Q: Two neighbouring cysteines sit on a helix of this target, a YCII-related domain-containing protein from Streptomyces, and the starting nanobody lays its third loop, CDR3, across them. What makes a better binder here? Residues are numbered straight along each chain, not by an antibody scheme.
Target sequence: MYLVHARLRAPTGQQLPSHTAGFVCCQARDAECLEHVSVHESGDDWVLGLFFTTPTLAEAERNASRLCVRALQAPGPLRGWELIGSGAALIDAPWDVWDS
Starting nanobody: QVQLVETGGGLVQAGGSLRLSCVASGGTSSIGYVGWFRQAPGKERDFVAGIVWSDGTTYYQDSVKGRFTISRDNAKNTVYLQMNSLKPEDTAVYYCKAVFLYGGYSVTAKFVWGRGTLVTVSS

Here is the predicted structure of the unmutated complex.
Amino acid sequence: MYLVHARLRAPTGQQLPSHTAGFVCCQARDAECLEHVSVHESGDDWVLGLFFTTPTLAEAERNASRLCVRALQAPGPLRGWELIGSGAALIDAPWDVWDS
Amino acid sequence: QVQLVETGGGLVQAGGSLRLSCVASGGTSSIGYVGWFRQAPGKERDFVAGIVWSDGTTYYQDSVKGRFTISRDNAKNTVYLQMNSLKPEDTAVYYCKAVFLYGGYSVTAKFVWGRGTLVTVSS
Repeated sequence: MYLVHARLRAPTGQQLPSHTAGFVCCQARDAECLEHVSVHESGDDWVLGLFFTTPTLAEAERNASRLCVRALQAPGPLRGWELIGSGAALIDAPWDVWDS
Repeated sequence: QVQLVETGGGLVQAGGSLRLSCVASGGTSSIGYVGWFRQAPGKERDFVAGIVWSDGTTYYQDSVKGRFTISRDNAKNTVYLQMNSLKPEDTAVYYCKAVFLYGGYSVTAKFVWGRGTLVTVSS
């Protein structure tokens, strides 16, 4: 399991709606292998934790980018928000390694 | 485990109406968001409409706005999609997707799909 962080910025100081994790999960496609989403505030921005069961990190990062772009473009709580960046901050040690 | 069952699909003439139902059973107290999606032959599954479980906030794809209405019935654990002014391009298998929210400070969201219901709009 790979963790990818996606940093989001509000257009005008808006707070992220509480249903955003549910919305992002709703936008995910089966082939993207999204397992779950976490959300937390970081400074003036918001960070999504996107958990993937893809075979490689590169696939997880690609899926995270595609999912975020789709979620930002879809009718929903992220319309008008900006993706600042995404990347695997924690991923030299995948989830399975930590469990063993 | 939560299960979703879609009903209400069928054949309808262009300009007609259908009402789809998505009935959730098992463990439904953690539902956070329900969305309707559709898949035409040879295409990817596309978002149609969604509803926030807690406050009833709704979202619609631009192509269905003003024609489709998503709603829920609290007593029946059911989400509806009222489809009016149907067009042949609305022909697809319609799926509901329920997203479940868990945890306190860090929200963990998981989801389940229904099996789908076919809508055919003839000209």

A: The cysteines are the target's C25 and C26, with G22 and F23 one turn back. Nearby lie H19, a proline-rich loop (P75 to P77) and a strand, E35 to V39. Every structure and every verdict here is a computer prediction; nothing has been measured in a laboratory.

Q: Take the binder's V99 first. What does V to T at position 99 do?

A: V99, in CDR3, rests against the target's G22, C25 and C26. The variant scores level with the template, which stays as it is. T99 keeps both cysteines but loses G22. The two side chains are similar in size, which may be why so little changes.

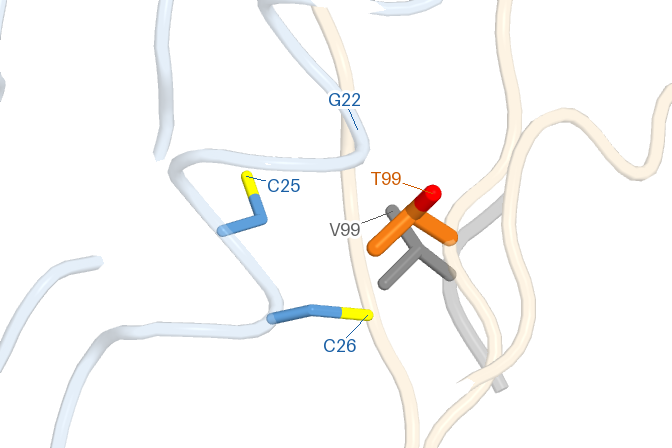
V99T, with the old side chain in gray, the new one in orange and the target's G22, C25 and C26 in blue. Only one of the repeated predictions is pictured each time, with dashes for its possible hydrogen bonds; the text goes by what most predictions agree on, which may be fewer bonds.

Q: And Y to L at position 33, in CDR1?

A: Y33 lies against the target's G22, F23 and C26. The mutation is favored by the calculation, so L33 enters the template. L33 still touches F23 and C26, though not G22. A purely greasy side chain probably suits this nonpolar patch better than one carrying a hydroxyl.

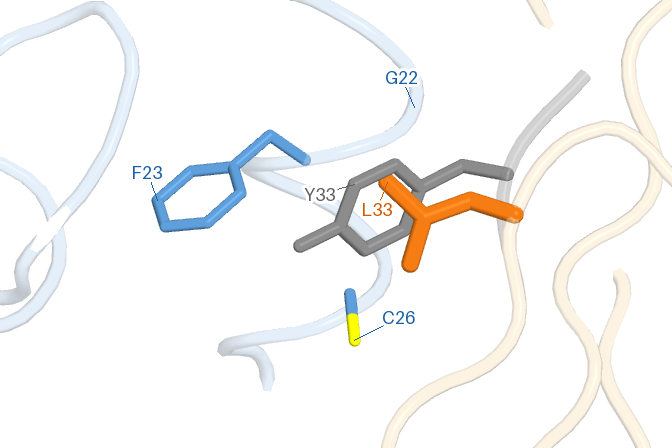
Y33L beside the target's G22, F23 and C26.

Q: With L33 in place, what about K to A at position 97?

A: K97, in CDR3, uses its side chain to hydrogen-bond the target's backbone at C25, C26 and A28, and also rests on C26. The variant ranks worse, and the template is kept. A97 has no steady target contact, and the binder's L33 loses F23 and C26. The likely cost is the lysine's hydrogen bonds, which alanine cannot replace.

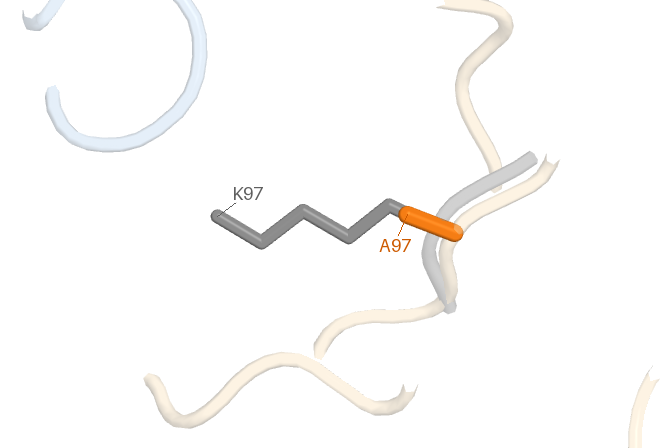
K97A, with the old binder laid onto the new pose; no target residue is close enough to be drawn.

Q: Back to position 99: V to A?

A: V99 still covers the target's G22, C25 and C26. The mutation is predicted to be very harmful, and V99 stays. A99 reaches only G22, so contact with both cysteines is gone. Alanine is probably too small to fill the space.

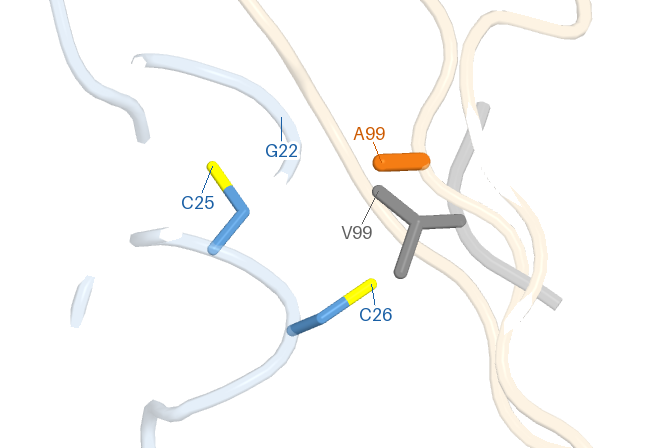
V99A beside the target's G22, C25 and C26.

Q: What does V to M at position 52 do?

A: V52, in CDR2, sits against the target's H19. The variant scores below the template, which is unchanged. M52 still meets H19, but the binder's L33 loses F23 and V99 loses G22. The longer side chain may unsettle its neighbours, though the contacts don't settle the point.

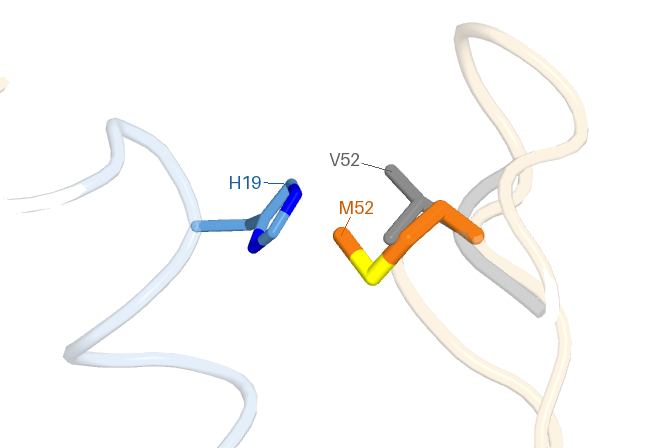
V52M beside the target's H19.

Q: Now a pair: Y to G at position 59 with V to N at position 99?

A: Y59, in CDR2, hydrogen-bonds the target's H19 and also covers F23, P75, G76 and P77. V99 holds its usual place on G22, C25 and C26. Together the mutations are strongly disfavored by the calculation, and neither is adopted. The model gives no trustworthy placement for either new residue, so there are no contacts to read. Glycine removes a whole side chain and asparagine puts a polar group among greasy neighbours; either could be to blame.

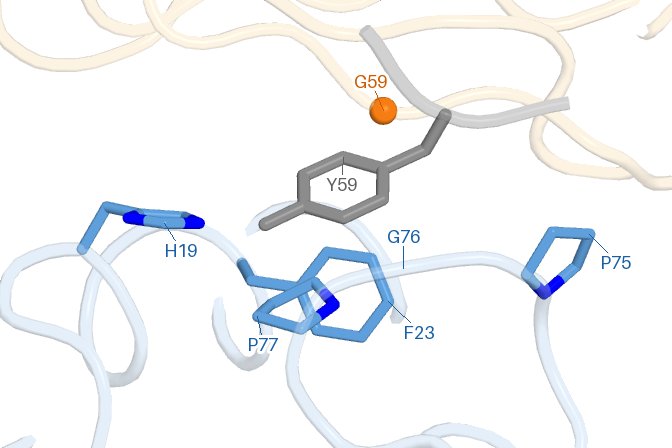
Y59G, from the variant that also carries V99N, beside the target's H19, F23, P75, G76 and P77.

Q: What about Y to G at position 105?

A: Y105, in CDR3, pairs backbone to backbone with the target's V39, and at this stage its side chain has no listed contact. The mutation is predicted to be harmless, neither gaining nor losing, so the template keeps Y105. G105 makes the same backbone pairing. The side chain seems to have little to lose here.

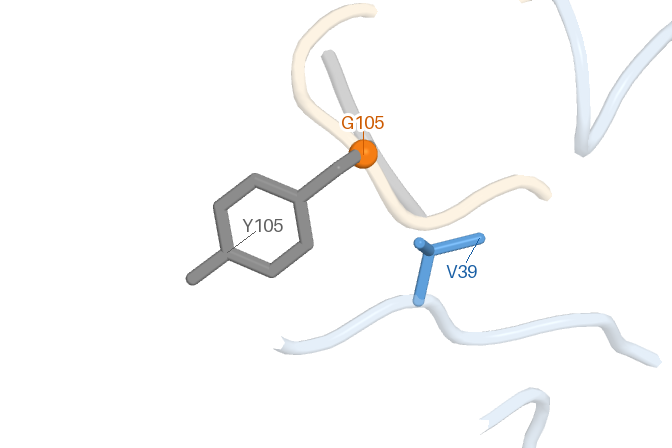
Y105G beside the target's V39.

Q: And V to L at position 99 together with Y to E at position 105?

A: V99 touches the target's G22, C25 and C26, while Y105 has only its backbone pairing with V39. The pair is far inferior by the score and is dropped. L99 keeps G22 and C25 but loses C26; E105 keeps the pairing. The bulkier leucine may fit poorly, but glutamate also adds a negative charge, and the two effects can't be separated.

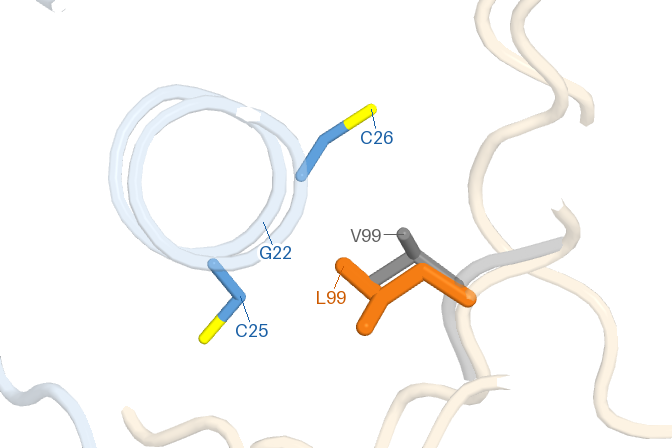
V99L, from the variant that also carries Y105E, beside the target's G22, C25 and C26.

Q: Suppose L33 goes back to Y while A becomes P at position 109?

A: L33 touches the target's F23 and C26. A109, in CDR3, lies on L34 and E35 and pairs with E35 through its backbone. The variant ranks worse than the template, which keeps L33 and A109. Y33 regains G22, while P109 touches C25 and loses the pairing with E35. Proline's ring restricts backbone hydrogen bonding, a plausible cost, but the return to tyrosine may contribute too.

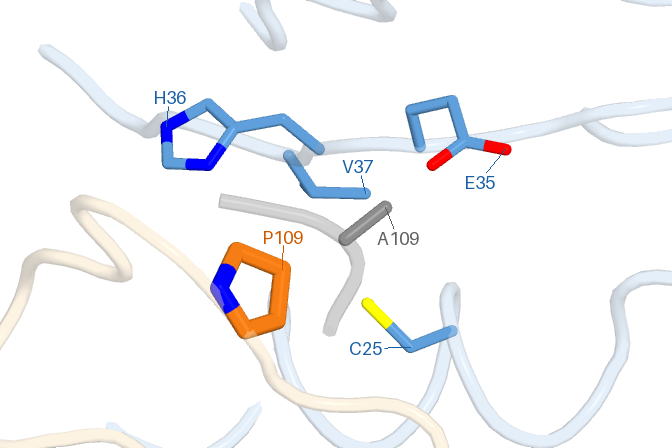
A109P, from the variant that also carries L33Y, with the old binder laid onto the new pose, near the target's C25, E35, H36 and V37.

Q: Does I do the job of Y at position 59?

A: Y59 bonds to the target's H19 and spreads over F23, P75, G76 and P77. The mutation is predicted to be harmful, so Y59 remains. I59 touches only F23. Elsewhere the binder's R45 gains a salt bridge with the target's D30, evidently without making up the loss. Isoleucine has neither the hydroxyl nor the aromatic ring of tyrosine, which probably explains the result.

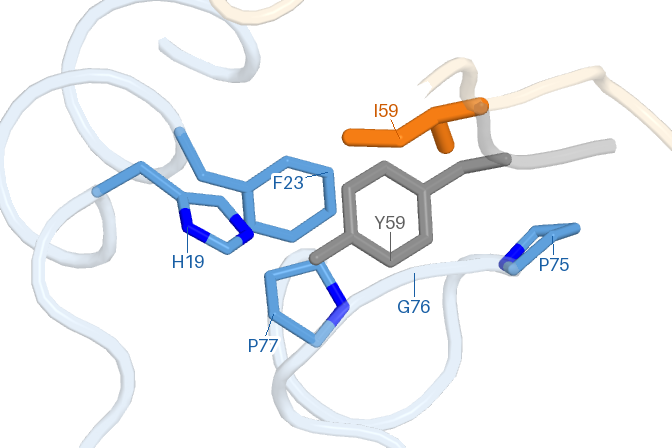
Y59I beside the target's H19, F23, P75, G76 and P77.

Q: What about V to N at position 107?

A: V107, in CDR3, rests on the target's A21, and its backbone bonds to H36 and V37. The variant scores above the template, and N107 is carried forward. Both backbone links survive, N107 also touches G22 and C25, and the binder's Y105 now meets V39 and W46. Asparagine is close to valine in size, so it can probably fit here while adding polarity.

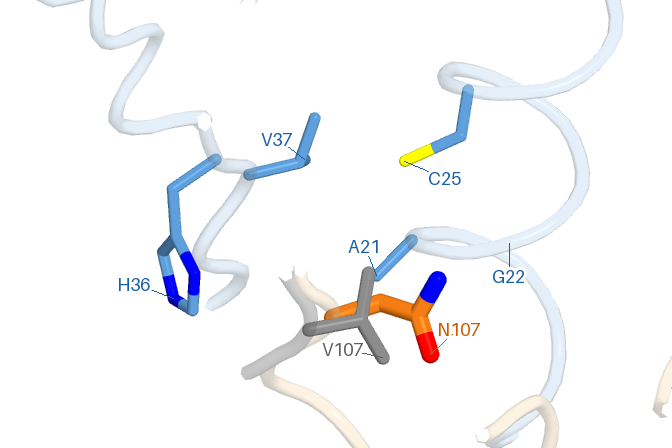
V107N beside the target's A21, G22, C25, H36 and V37.

Q: Next, L to G at position 101 with F to M at position 111?

A: Both are in CDR3. L101 has no steady target contact, and F111 lies against the target's D30. The pair is superior by the score, so G101 and M111 both join the template. G101 still touches nothing steadily, while M111 moves to C25. The binder's T108 gains a hydrogen bond to H36, and K97 loses its bond to C25. A greasy methionine may suit a cysteine better than phenylalanine suits an acidic residue, but the gain belongs to the pair.

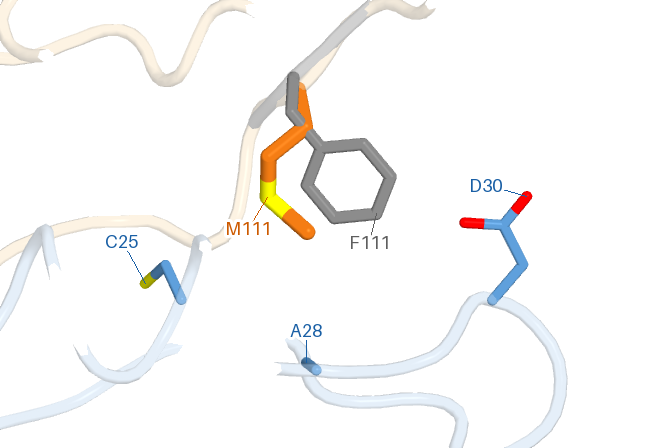
F111M, from the variant that also carries L101G, beside the target's C25, A28 and D30.

Q: Could G to F at position 104 add contact?

A: G104, in CDR3, only grazes the target's S18 and A21. The variant is disfavored by the calculation, and G104 stays. F104 does add contact, with P17, S18 and W46. But the binder's G103 loses its backbone bond to S18, and Y105 loses P17 and its bond to the backbone of L16. The large ring probably crowds out its neighbours.

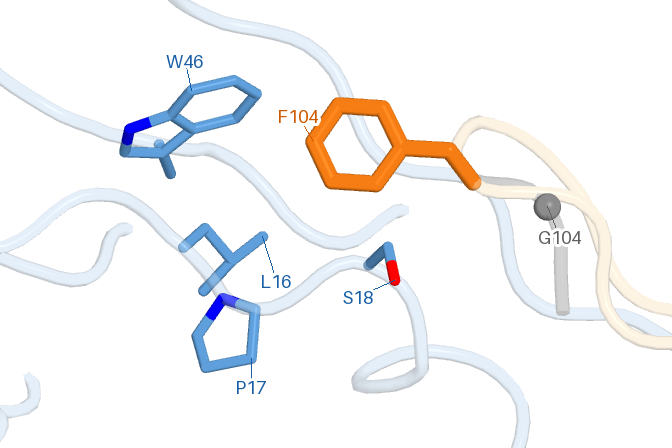
G104F beside the target's L16, P17, S18 and W46.

Q: Since G was tolerated at position 105 earlier, what about Y to A there now?

A: Y105 has more to do in this template. Its side chain bonds to the target's L16 backbone and lies among L16, P17, S18, V39 and W46. The mutation is predicted to be very harmful, and Y105 is retained. A105 keeps only the backbone pairing with V39, and bonds from the binder's G103, S106 and T108 also vanish. The loss of an aromatic side chain now in use likely explains the contrast with the earlier glycine.

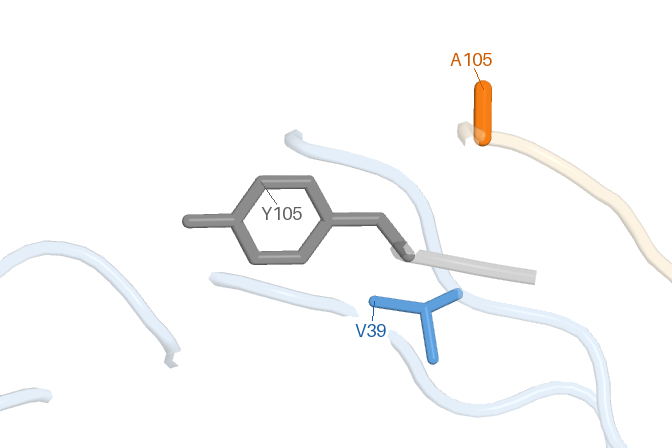
Y105A, with the old binder laid onto the new pose, beside the target's V39.

Q: Does V to T at position 99 also read differently in this template?

A: V99 has the same neighbours as before: the target's G22, C25 and C26. This time the variant ranks far worse, and V99 stays. As before, T99 loses G22 and keeps the cysteines, but now the binder's G103 and T108 lose hydrogen bonds and Y105 loses P17. Threonine's polar hydroxyl may suit this greasy spot poorly, though the contacts don't fully explain why the penalty appears only now.

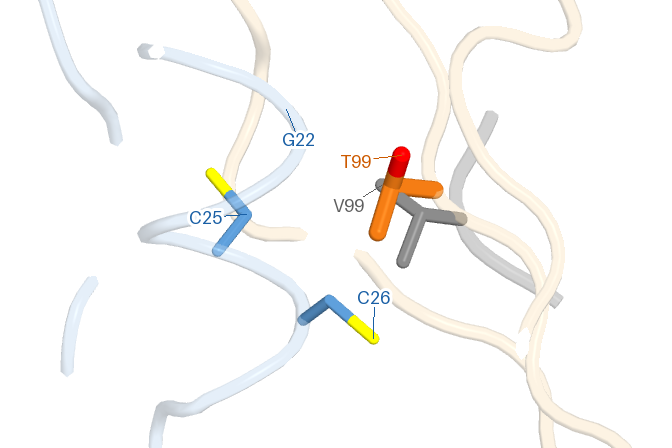
V99T in the later template, beside the target's G22, C25 and C26.

Q: And G to Y at position 104 with M to L at position 111?

A: G104 skims the target's S18 and A21, and M111 sits on C25. The pair scores far below the template and is not kept. Y104 bonds to the backbone of L16 and covers P17, S18 and W46, yet Y105 loses its own bond to L16 and its contact with P17. L111 has only weak contact with C25 and D30. Bulk at 104 again seems to displace Y105, but the share due to leucine is unknown.

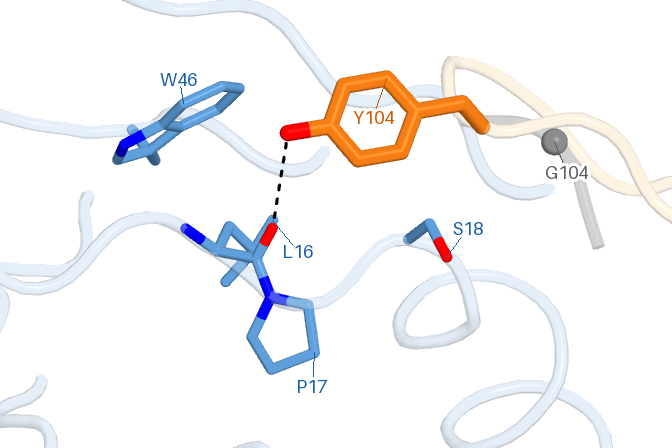
G104Y, from the variant that also carries M111L, beside the target's L16, P17, S18 and W46.

Q: Is K to A at position 97 any different in this template?

A: K97 now bonds to the target's backbone at C26 and A28 and rests on C26. The variant is far inferior by the score, and K97 stays. A97 again has no steady contact, the binder's L33 loses C26, and G103 and T108 lose hydrogen bonds. As before, alanine cannot supply the lysine's hydrogen bonds.

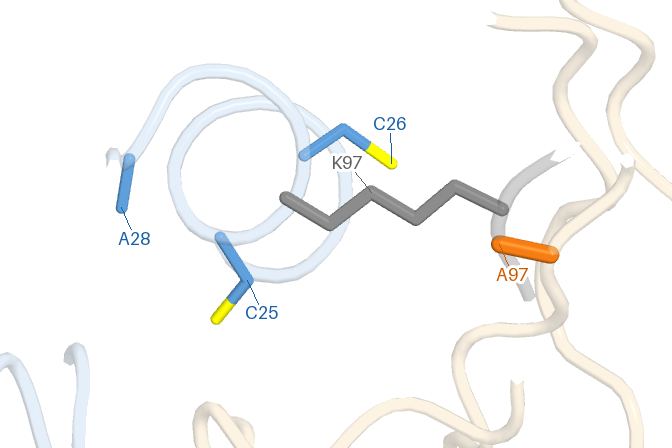
K97A in the later template, beside the target's C25, C26 and A28.

Q: What about D to T at position 55 with Y to G at position 59?

A: Both are in CDR2. D55 has no steady target contact, while Y59 bonds to H19 and covers F23, P75, G76 and P77. The pair is strongly disfavored by the calculation, and the template keeps both residues. Neither new residue is placed reliably. Losing the tyrosine side chain is the likelier cause, given how much it touched, but the pair doesn't prove it.

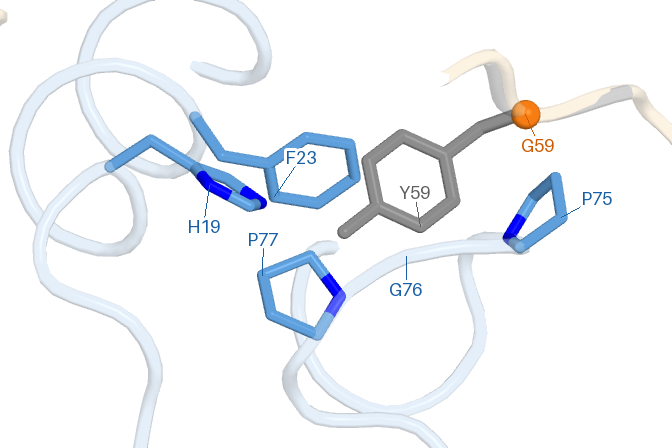
Y59G, from the variant that also carries D55T, laid onto the earlier design's pose, near the target's H19, F23, P75, G76 and P77.

Q: And N to F at position 107?

A: N107 touches the target's A21 and G22 and pairs with V37 through its backbone. The mutation is predicted to be very harmful, so N107 stays. F107 keeps only A21, and the binder's Y105 loses P17 and its bond to L16. Phenylalanine is probably too large for this spot.

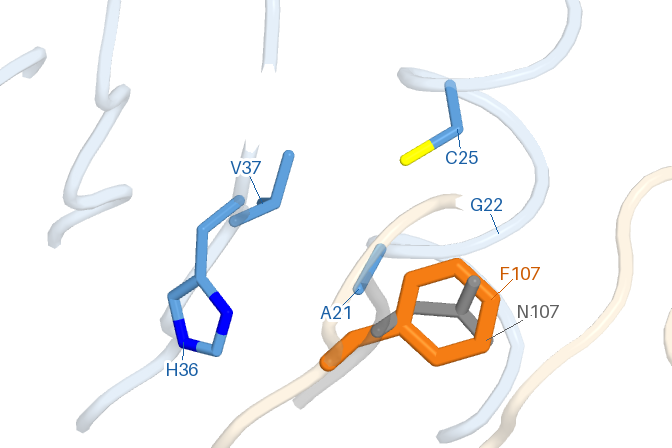
N107F beside the target's A21, G22, C25, H36 and V37.

Q: Which design stands at the end?

A: The template carrying Y33L, V107N, L101G and F111M is the overall best, and it ranks far better than the starting nanobody.
Final nanobody: QVQLVETGGGLVQAGGSLRLSCVASGGTSSIGLVGWFRQAPGKERDFVAGIVWSDGTTYYQDSVKGRFTISRDNAKNTVYLQMNSLKPEDTAVYYCKAVFGYGGYSNTAKMVWGRGTLVTVSS

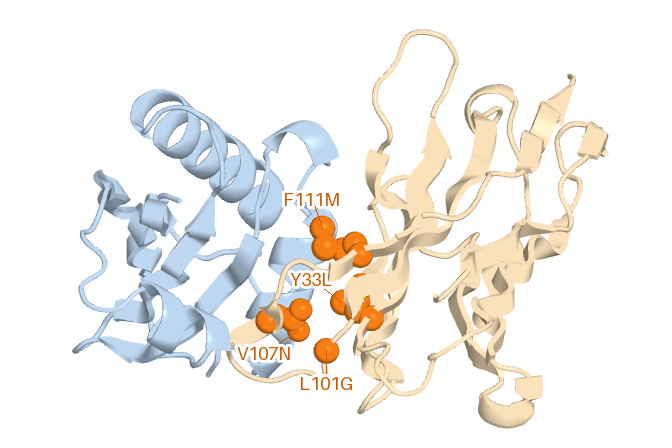
The whole final complex, with the target in pale blue, the binder in pale orange and the side chains that differ from the start as orange spheres.

Q: So what does this target want from a binder?

A: The predictions favor a snug, greasy contact over the cysteine helix. Valine at 99 is the best residue tried: alanine is much worse, threonine ranges from neutral to much worse, and leucine and asparagine fail only in pairs. Leucine at 33 beats tyrosine, and valine at 52 beats methionine. Beside them, position 97 needs a lysine to bond with the helix's backbone.

At 59, keep tyrosine for H19 and the proline loop; isoleucine is worse, and glycine fails in both pairs that include it. At 105, tyrosine matters once it settles among L16, P17 and W46. Keep 104 as glycine, since large aromatics there appear to disturb that tyrosine. At 107, a modest polar asparagine is favored over valine and far over phenylalanine. Methionine at 111 looks promising, but it was tried only alongside other changes, as was proline at 109, which is best avoided.

Charge helps at the rim, where the final model pairs the binder's E44 with the target's R29 and D62 with R79, though no variant tests either. Above all, adding contact isn't enough if it costs neighbouring residues theirs.